The surface that the binder covered on its target, a spore cortex-lytic protein from Eubacteriales, consisted mostly of β-strands, with hydrophobic side chains lying among charged groups and exposed backbone. The binder was a 63-residue minibinder that met this surface with a helix, strands and loops. Every structure and binding outcome described here was computed rather than measured.

Target sequence: MASIGTIVTRVYTSRAQLPVPGATVAVTQRAGGGRHTLLALRVTDENGRTAPIRVATPEPSASESPGTESPFAVCDIWVEVPGYEMLLVENVQVFPNTETLQELELIPLPEQTSSSTRGEIVDIPPQDL

Starting binder sequence: MEIIYVKTRKELQKVAEKYENPDNNVEIKAGLYETEKYRVLLKIRITLPDGEIVDILLIEDLN

Co-folded model of the target and the binder:
Amino acid sequence: MASIGTIVTRVYTSRAQLPVPGATVAVTQRAGGGRHTLLALRVTDENGRTAPIRVATPEPSASESPGTESPFAVCDIWVEVPGYEMLLVENVQVFPNTETLQELELIPLPEQTSSSTRGEIVDIPPQDL
Amino acid sequence: MEIIYVKTRKELQKVAEKYENPDNNVEIKAGLYETEKYRVLLKIRITLPDGEIVDILLIEDLN
Repeated sequence: MASIGTIVTRVYTSRAQLPVPGATVAVTQRAGGGRHTLLALRVTDENGRTAPIRVATPEPSASESPGTESPFAVCDIWVEVPGYEMLLVENVQVFPNTETLQELELIPLPEQTSSSTRGEIVDIPPQDL
Repeated sequence: MEIIYVKTRKELQKVAEKYENPDNNVEIKAGLYETEKYRVLLKIRITLPDGEIVDILLIEDLN
């Protein structure tokens, strides 16, 4: 039987420690074989926060044996908003019956940069024939 | 393959919600890909269990 934990995020800029509203936050989990599943996609509010994201976790009692089962679920968090480096925070631990506040610090891009300097334009076909 | 264009992040959230399923695969890329009419801000690529691909593109009009 699985338990539930939650993630709440706070997105802010490193320059002035100000909240970043309107940022896209995606929470994913690795599904083995290099695959990822999408648990949630949310947009930050005026305070840089997302609504709580529920994450299935192992039962607390199932994790008492070291090396057999992790006592927590593991998620990756992606943050995107124009003007900032896309942020990926890997291996965020989520514990049963616990709310995790994940603070997510965005680094502003230099004024001359766009995707060509930071975000590589990867194989997005402009046509599909 | 299906391509879904969205112009706001709230719309992106609503469309992506349909694909919050552990059987799907997701790839997330932030790239500034421009045409004469719009800039692609974010691409969410969903691979369904049958192998069908759905690309959700967040775009910004340039005009």

The first mutant was Q13->Y + N21->I. In the binder's helix, Q13 lay against target L41 and R42 and hydrogen-bonded to the backbone of V43, while loop residue N21 grazed target T37 and L38. After these substitutions, the binder was predicted to hold the target far more loosely than the starting design did. No reliable complex emerged. Tyrosine may have fitted poorly in glutamine's place, but the effects of the two changes could not be separated.

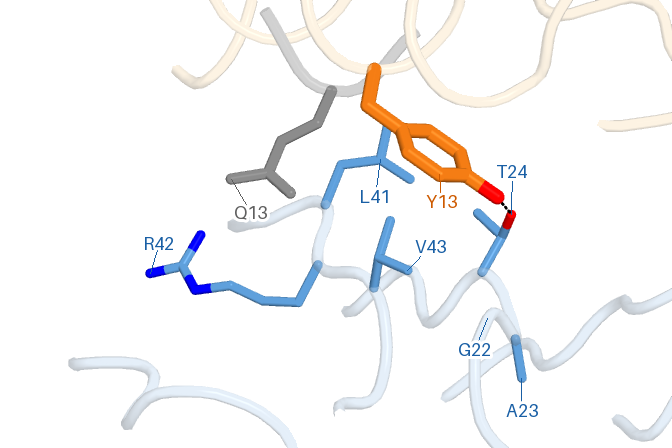
Q13->Y beside target L41, R42 and V43, with the old side chain gray, the new one orange and target residues blue. These views use one predicted model apiece and draw its polar contacts as dashes; the description keeps to bonds found in a majority of the models.

K29->L replaced a strand residue that had no lasting contact with the target. It seemed to leave predicted affinity intact. Leucine did not engage the target either, and the starting design remained the running best.

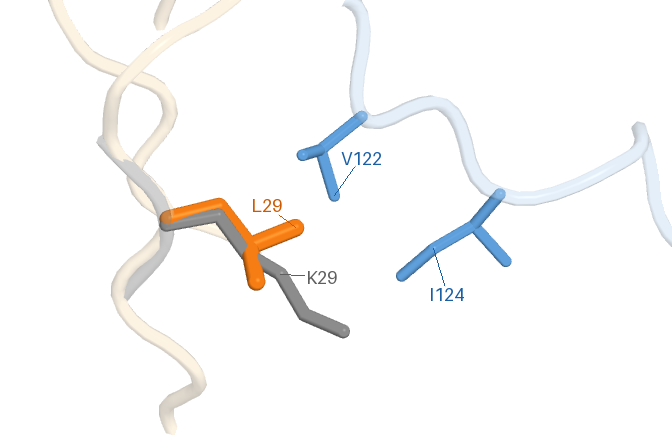
K29->L, with target V122 and I124.

In I28->F + K29->M + L41->F, binder I28 had rested on target W78 and M86, binder L41 had touched target P82, and K29 had no partner. For modelled binding, the combination was detrimental. F28 kept target W78 but traded M86 for A26 and T28, F41 only brushed target E80 and P82, and M29 stayed free. Binder L42 also lost target T24, suggesting that the bulkier rings disturbed the fit of the strands.

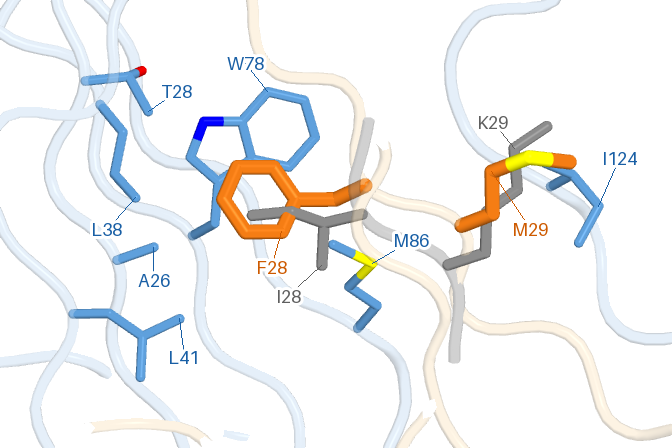
I28->F + K29->M, with target A26, T28, W78 and M86.

E20->D shortened a binder loop residue that lay along target L38, L39 and A40, hydrogen-bonded to the L41 backbone and formed a salt bridge with R42. Introduced into the binder, it compromised the computed affinity. D20 merely grazed target L38, and binder Q13 lost target R42. The charge was unchanged, so the missing methylene probably left the carboxylate short of its partners.

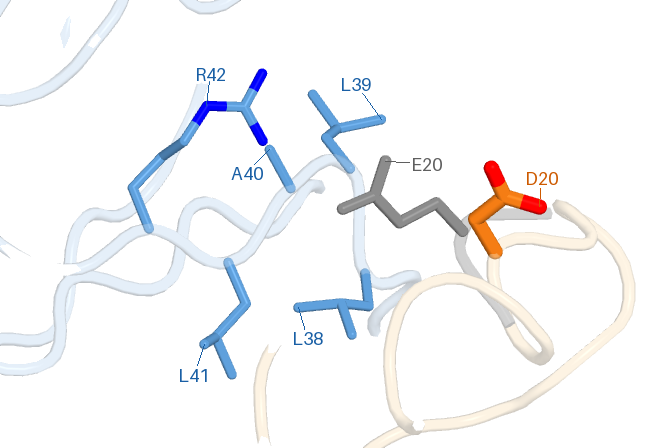
E20->D, with target L38 through R42.

R9->T removed a helix arginine that formed a salt bridge with target E80, touched V43, and hydrogen-bonded to T24 and the backbones of G22 and E80. Afterwards, the binder was expected to hold on far more loosely than the running best. It had no dependable placement, plausibly because a short, neutral threonine could not span that polar network.

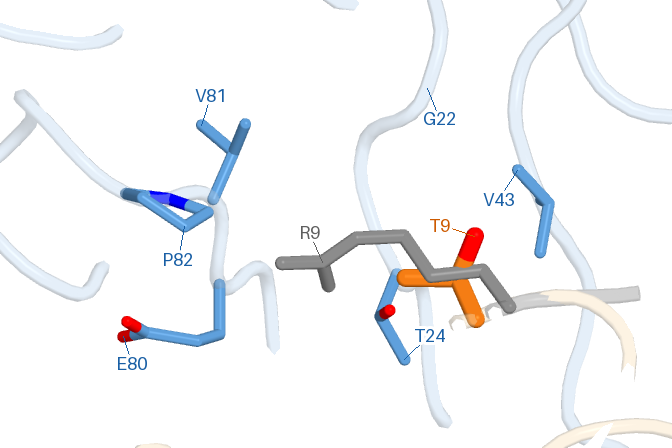
R9->T, with target G22, T24, V43 and E80.

Next came N25->H + V26->H + L32->K. Binder N25 touched target R35 and bonded to the H36 backbone. Binder V26 paired backbone to backbone with target H36 and nestled against H36, T37 and L38, while binder L32 skimmed target I121. The set seemed to diminish predicted affinity greatly. No credible complex formed; crowding by histidine at position 26 was one possible cause.

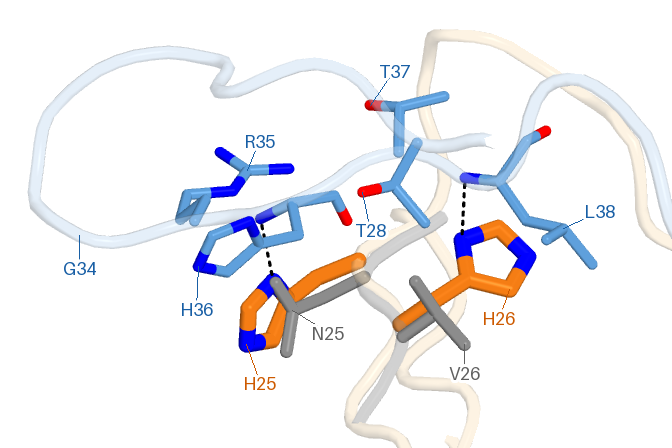
N25->H + V26->H, with target R35, H36, T37 and L38.

R9->Y + L12->S + Q13->L altered the helix face, where R9 paired with target E80, L12 covered target L41 and Q13 bonded to the target's V43 backbone. As far as predicted binding went, this was severely detrimental. The binder found no convincing position, perhaps because polar links and hydrophobic cover were removed together.

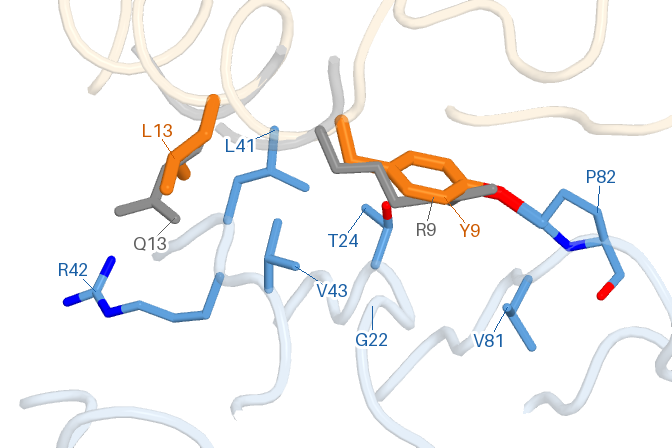
R9->Y + Q13->L, with target T24, L41, R42 and V43.

A30->K lengthened a binder loop residue that touched only target M86. It gave an improved computed affinity and was carried forward as the running best. K30 kept M86, lay against target E80 in a salt bridge and hydrogen-bonded to the V81 backbone, although binder E20 lost its bond to target L41. A longer, polar side chain may have suited this partly polar patch.

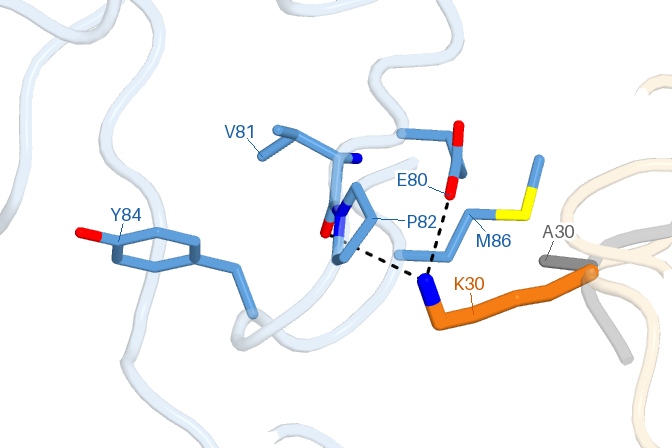
A30->K, with target E80, V81 and M86.

V26->T placed a hydroxyl on the binder residue lying against target H36, T37 and L38. After it, the binder was predicted to hold about as tightly as the running best, and the substitution was not retained. T26 preserved the backbone pairing with H36 and the packing on L38, whose backbone it also hydrogen-bonded. Threonine's valine-like shape probably explained the tolerance.

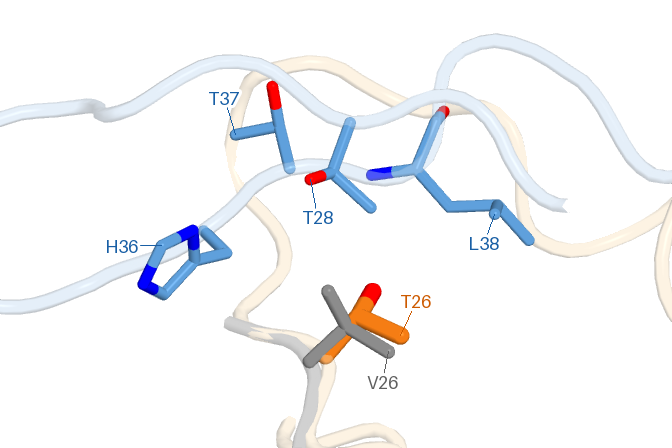
V26->T, with target H36, T37 and L38.

L12->Y + Q13->E changed two helix residues that rested on target L41, with Q13 also touching target R42. The pair seemed to diminish modelled affinity sharply. Yet Y12 still met target L41, and E13 met L41, R42 and V43, bonding to the V43 backbone. Binder N24 lost a backbone hydrogen bond to target R35, but the contacts hardly explained so large a decline.

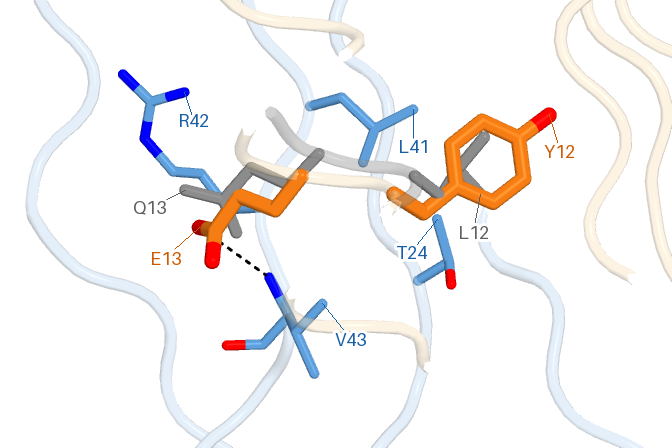
L12->Y + Q13->E, with target L41, R42 and V43.

K30->D reversed the charge of the lysine that engaged target E80, V81 and M86. For predicted binding this was neutral, and lysine stayed. D30 touched only M86, so the salt bridge was unlikely to be the whole reason for lysine's advantage over alanine. Polarity in this loop may have mattered more than the sign of the charge.

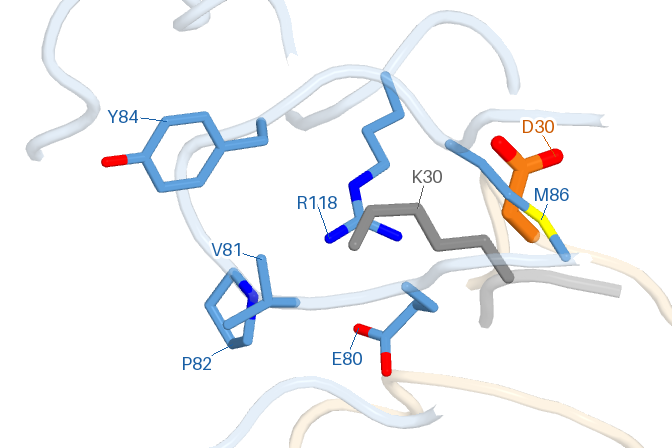
K30->D, with target E80, V81 and M86.

In N25->Y + I44->L, binder N25 had touched target R35 and bonded to the H36 backbone, while binder I44 scarcely reached target L41. Together the substitutions improved the expected affinity, and both entered the running best. The binder shifted, with Y25 lying across target A31, R35 and T37 and L44 settling on target L41. Binder Q13 and E20 regained their bonds to the target backbone, and E20 its salt bridge with R42. Hydrogen bonds from binder R9 to target G22, and from binder P22 and N24 to target R35, disappeared. Fuller packing probably helped, though neither substitution could be credited alone.

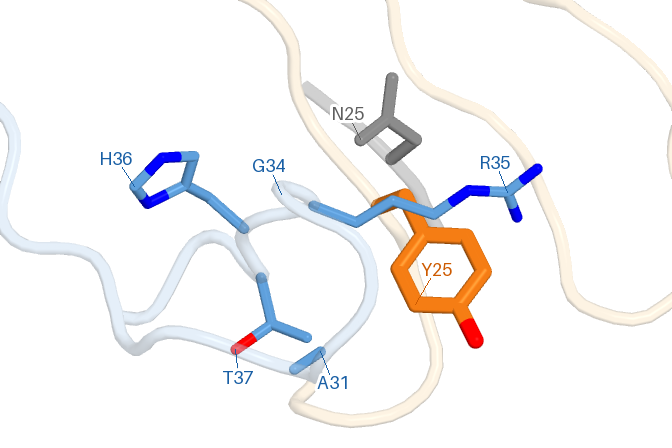
N25->Y, with target A31, R35 and T37.

P22->K + Y25->D + E36->K replaced that tyrosine, a proline grazing target T37 and a glutamate without a steady partner. The resulting binder was predicted to hold about as tightly as the running best, which stood. It shifted again: D25 touched target R35 and bonded to the H36 backbone, K22 grazed target T37, and K36 stayed free. New links from binder N21 to the target's L39 backbone and from binder D23 to target R35 may have offset the missing ring.

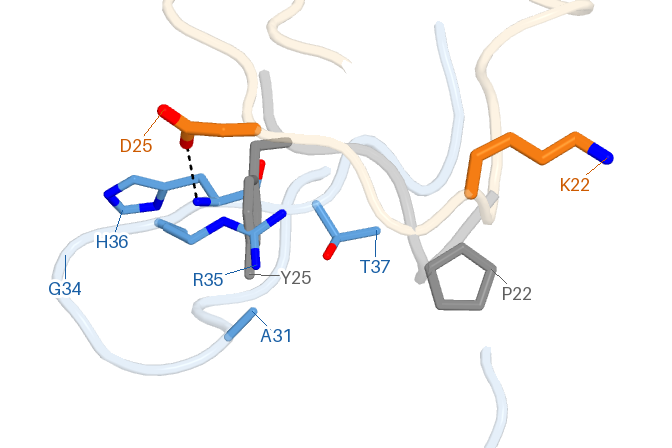
P22->K + Y25->D, with target R35, H36 and T37.

E20->I removed the carboxylate that engaged target R42 and the L41 backbone. It seemed to diminish predicted affinity drastically. No trustworthy arrangement remained. Taken with the aspartate mutant, this suggested that the site needed both glutamate's reach and its polar tip.

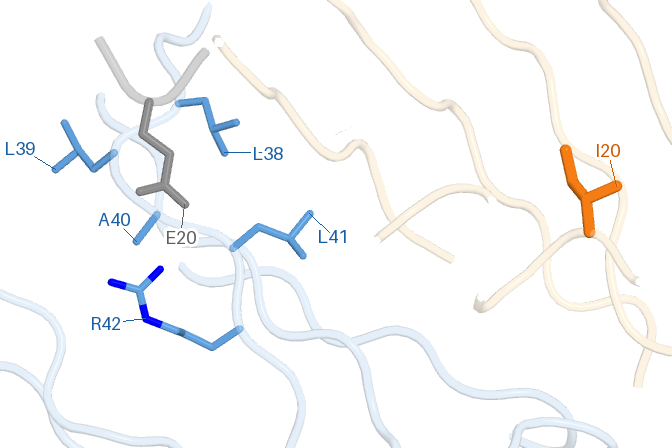
E20->I laid onto the earlier design's pose, with target L38 through R42.

Q13->H exchanged the glutamine that lay on target L41 and R42 and bonded to the V43 backbone. For computed binding, it was detrimental. H13 kept the packing but lacked the hydrogen bond, which a rigid ring was presumably less able to make than a flexible amide.

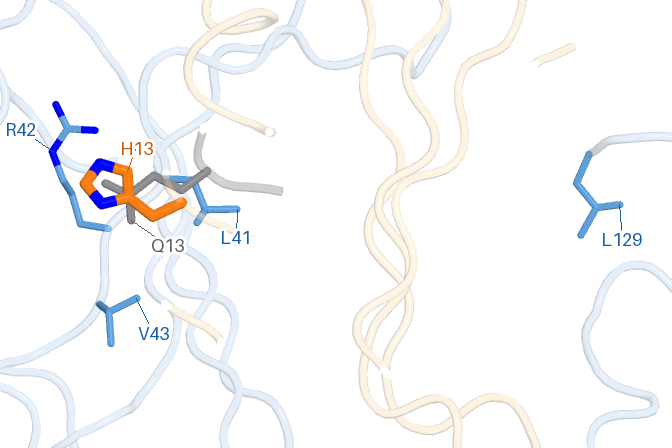
Q13->H, with target L41, R42 and V43.

In N24->Y + K37->D + L48->Y, binder N24 had lightly touched target H36, T37 and L38, whereas K37 and L48 had no persistent contact. Introduced together, the substitutions improved predicted affinity and were carried forward. Y24 only brushed target H36 and T37, and binder D37 and Y48 stayed unengaged, so the contacts did not explain the gain.

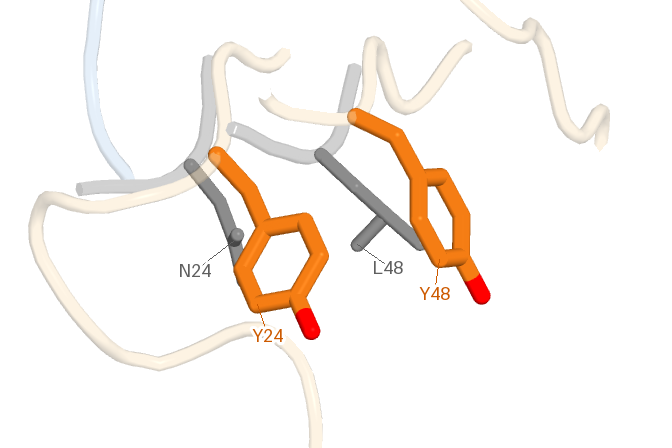
N24->Y + L48->Y, with no target residue near enough to be drawn.

Y25->N + K30->A + Y38->K restored two starting residues and changed a third that had no steady partner. Y25 had covered target A31, R35 and T37, and K30 had engaged target E80, V81 and M86. Afterwards, the binder was predicted to hold far more loosely than the running best. N25 returned to target R35 and H36, A30 kept only target M86, and K38 was free. Binder P22 and L41 gained contacts with target R35 and P82, respectively, but E20 lost its hydrogen bond and salt bridge, and N21 its backbone pairing with target L38. The combined change apparently loosened a loop that had not itself been mutated.

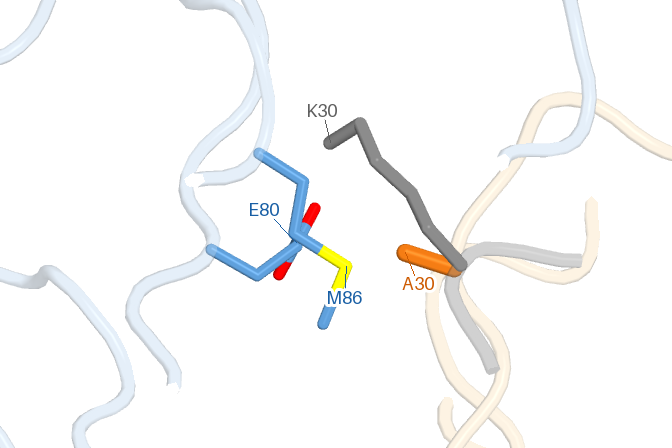
K30->A, with the old binder laid onto the new pose beside target E80 and M86.

The best design overall carried N24->Y + N25->Y + A30->K + K37->D + I44->L + L48->Y and was predicted to bind far better than the start, with a confidently modelled interface.

Final binder sequence: MEIIYVKTRKELQKVAEKYENPDYYVEIKKGLYETEDYRVLLKLRITYPDGEIVDILLIEDLN

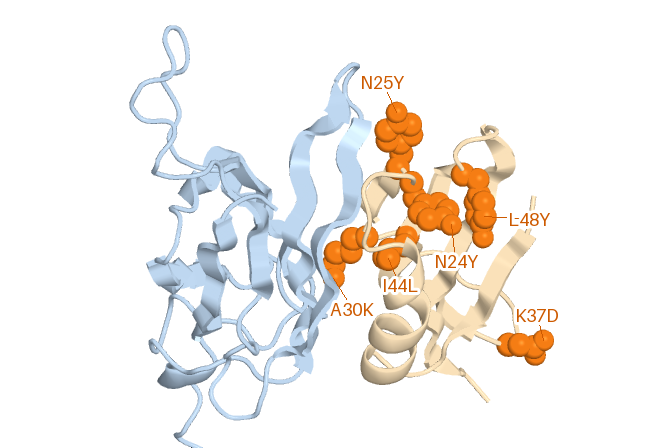
The final complex, with the target pale blue, the binder pale orange and side chains that differ from the start as orange spheres.

The predictions favored a binder with long polar side chains that reached specific partners: R9 for target E80 and T24, Q13 for the target's V43 backbone, and E20 for target R42 and the L41 backbone. Around these, the favored design used aliphatic packing, with binder L12, A16 and L44 on target L41, binder I28 on target W78 and M86, and binder L42 on target T24 and E80. Backbone pairing joined binder N21 and V26 to target L38 and H36, and either valine or threonine suited position 26. Position 30 did better with lysine than alanine but also accepted aspartate, while tyrosine at 25 belonged to a favorable pair without appearing indispensable. The predictions disfavored shortening position 9 or 20, making 20 hydrophobic and giving up the hydrogen bond at 13. Rings at binder positions 12, 26, 28 and 41 also called for caution, although they were tested only alongside other substitutions.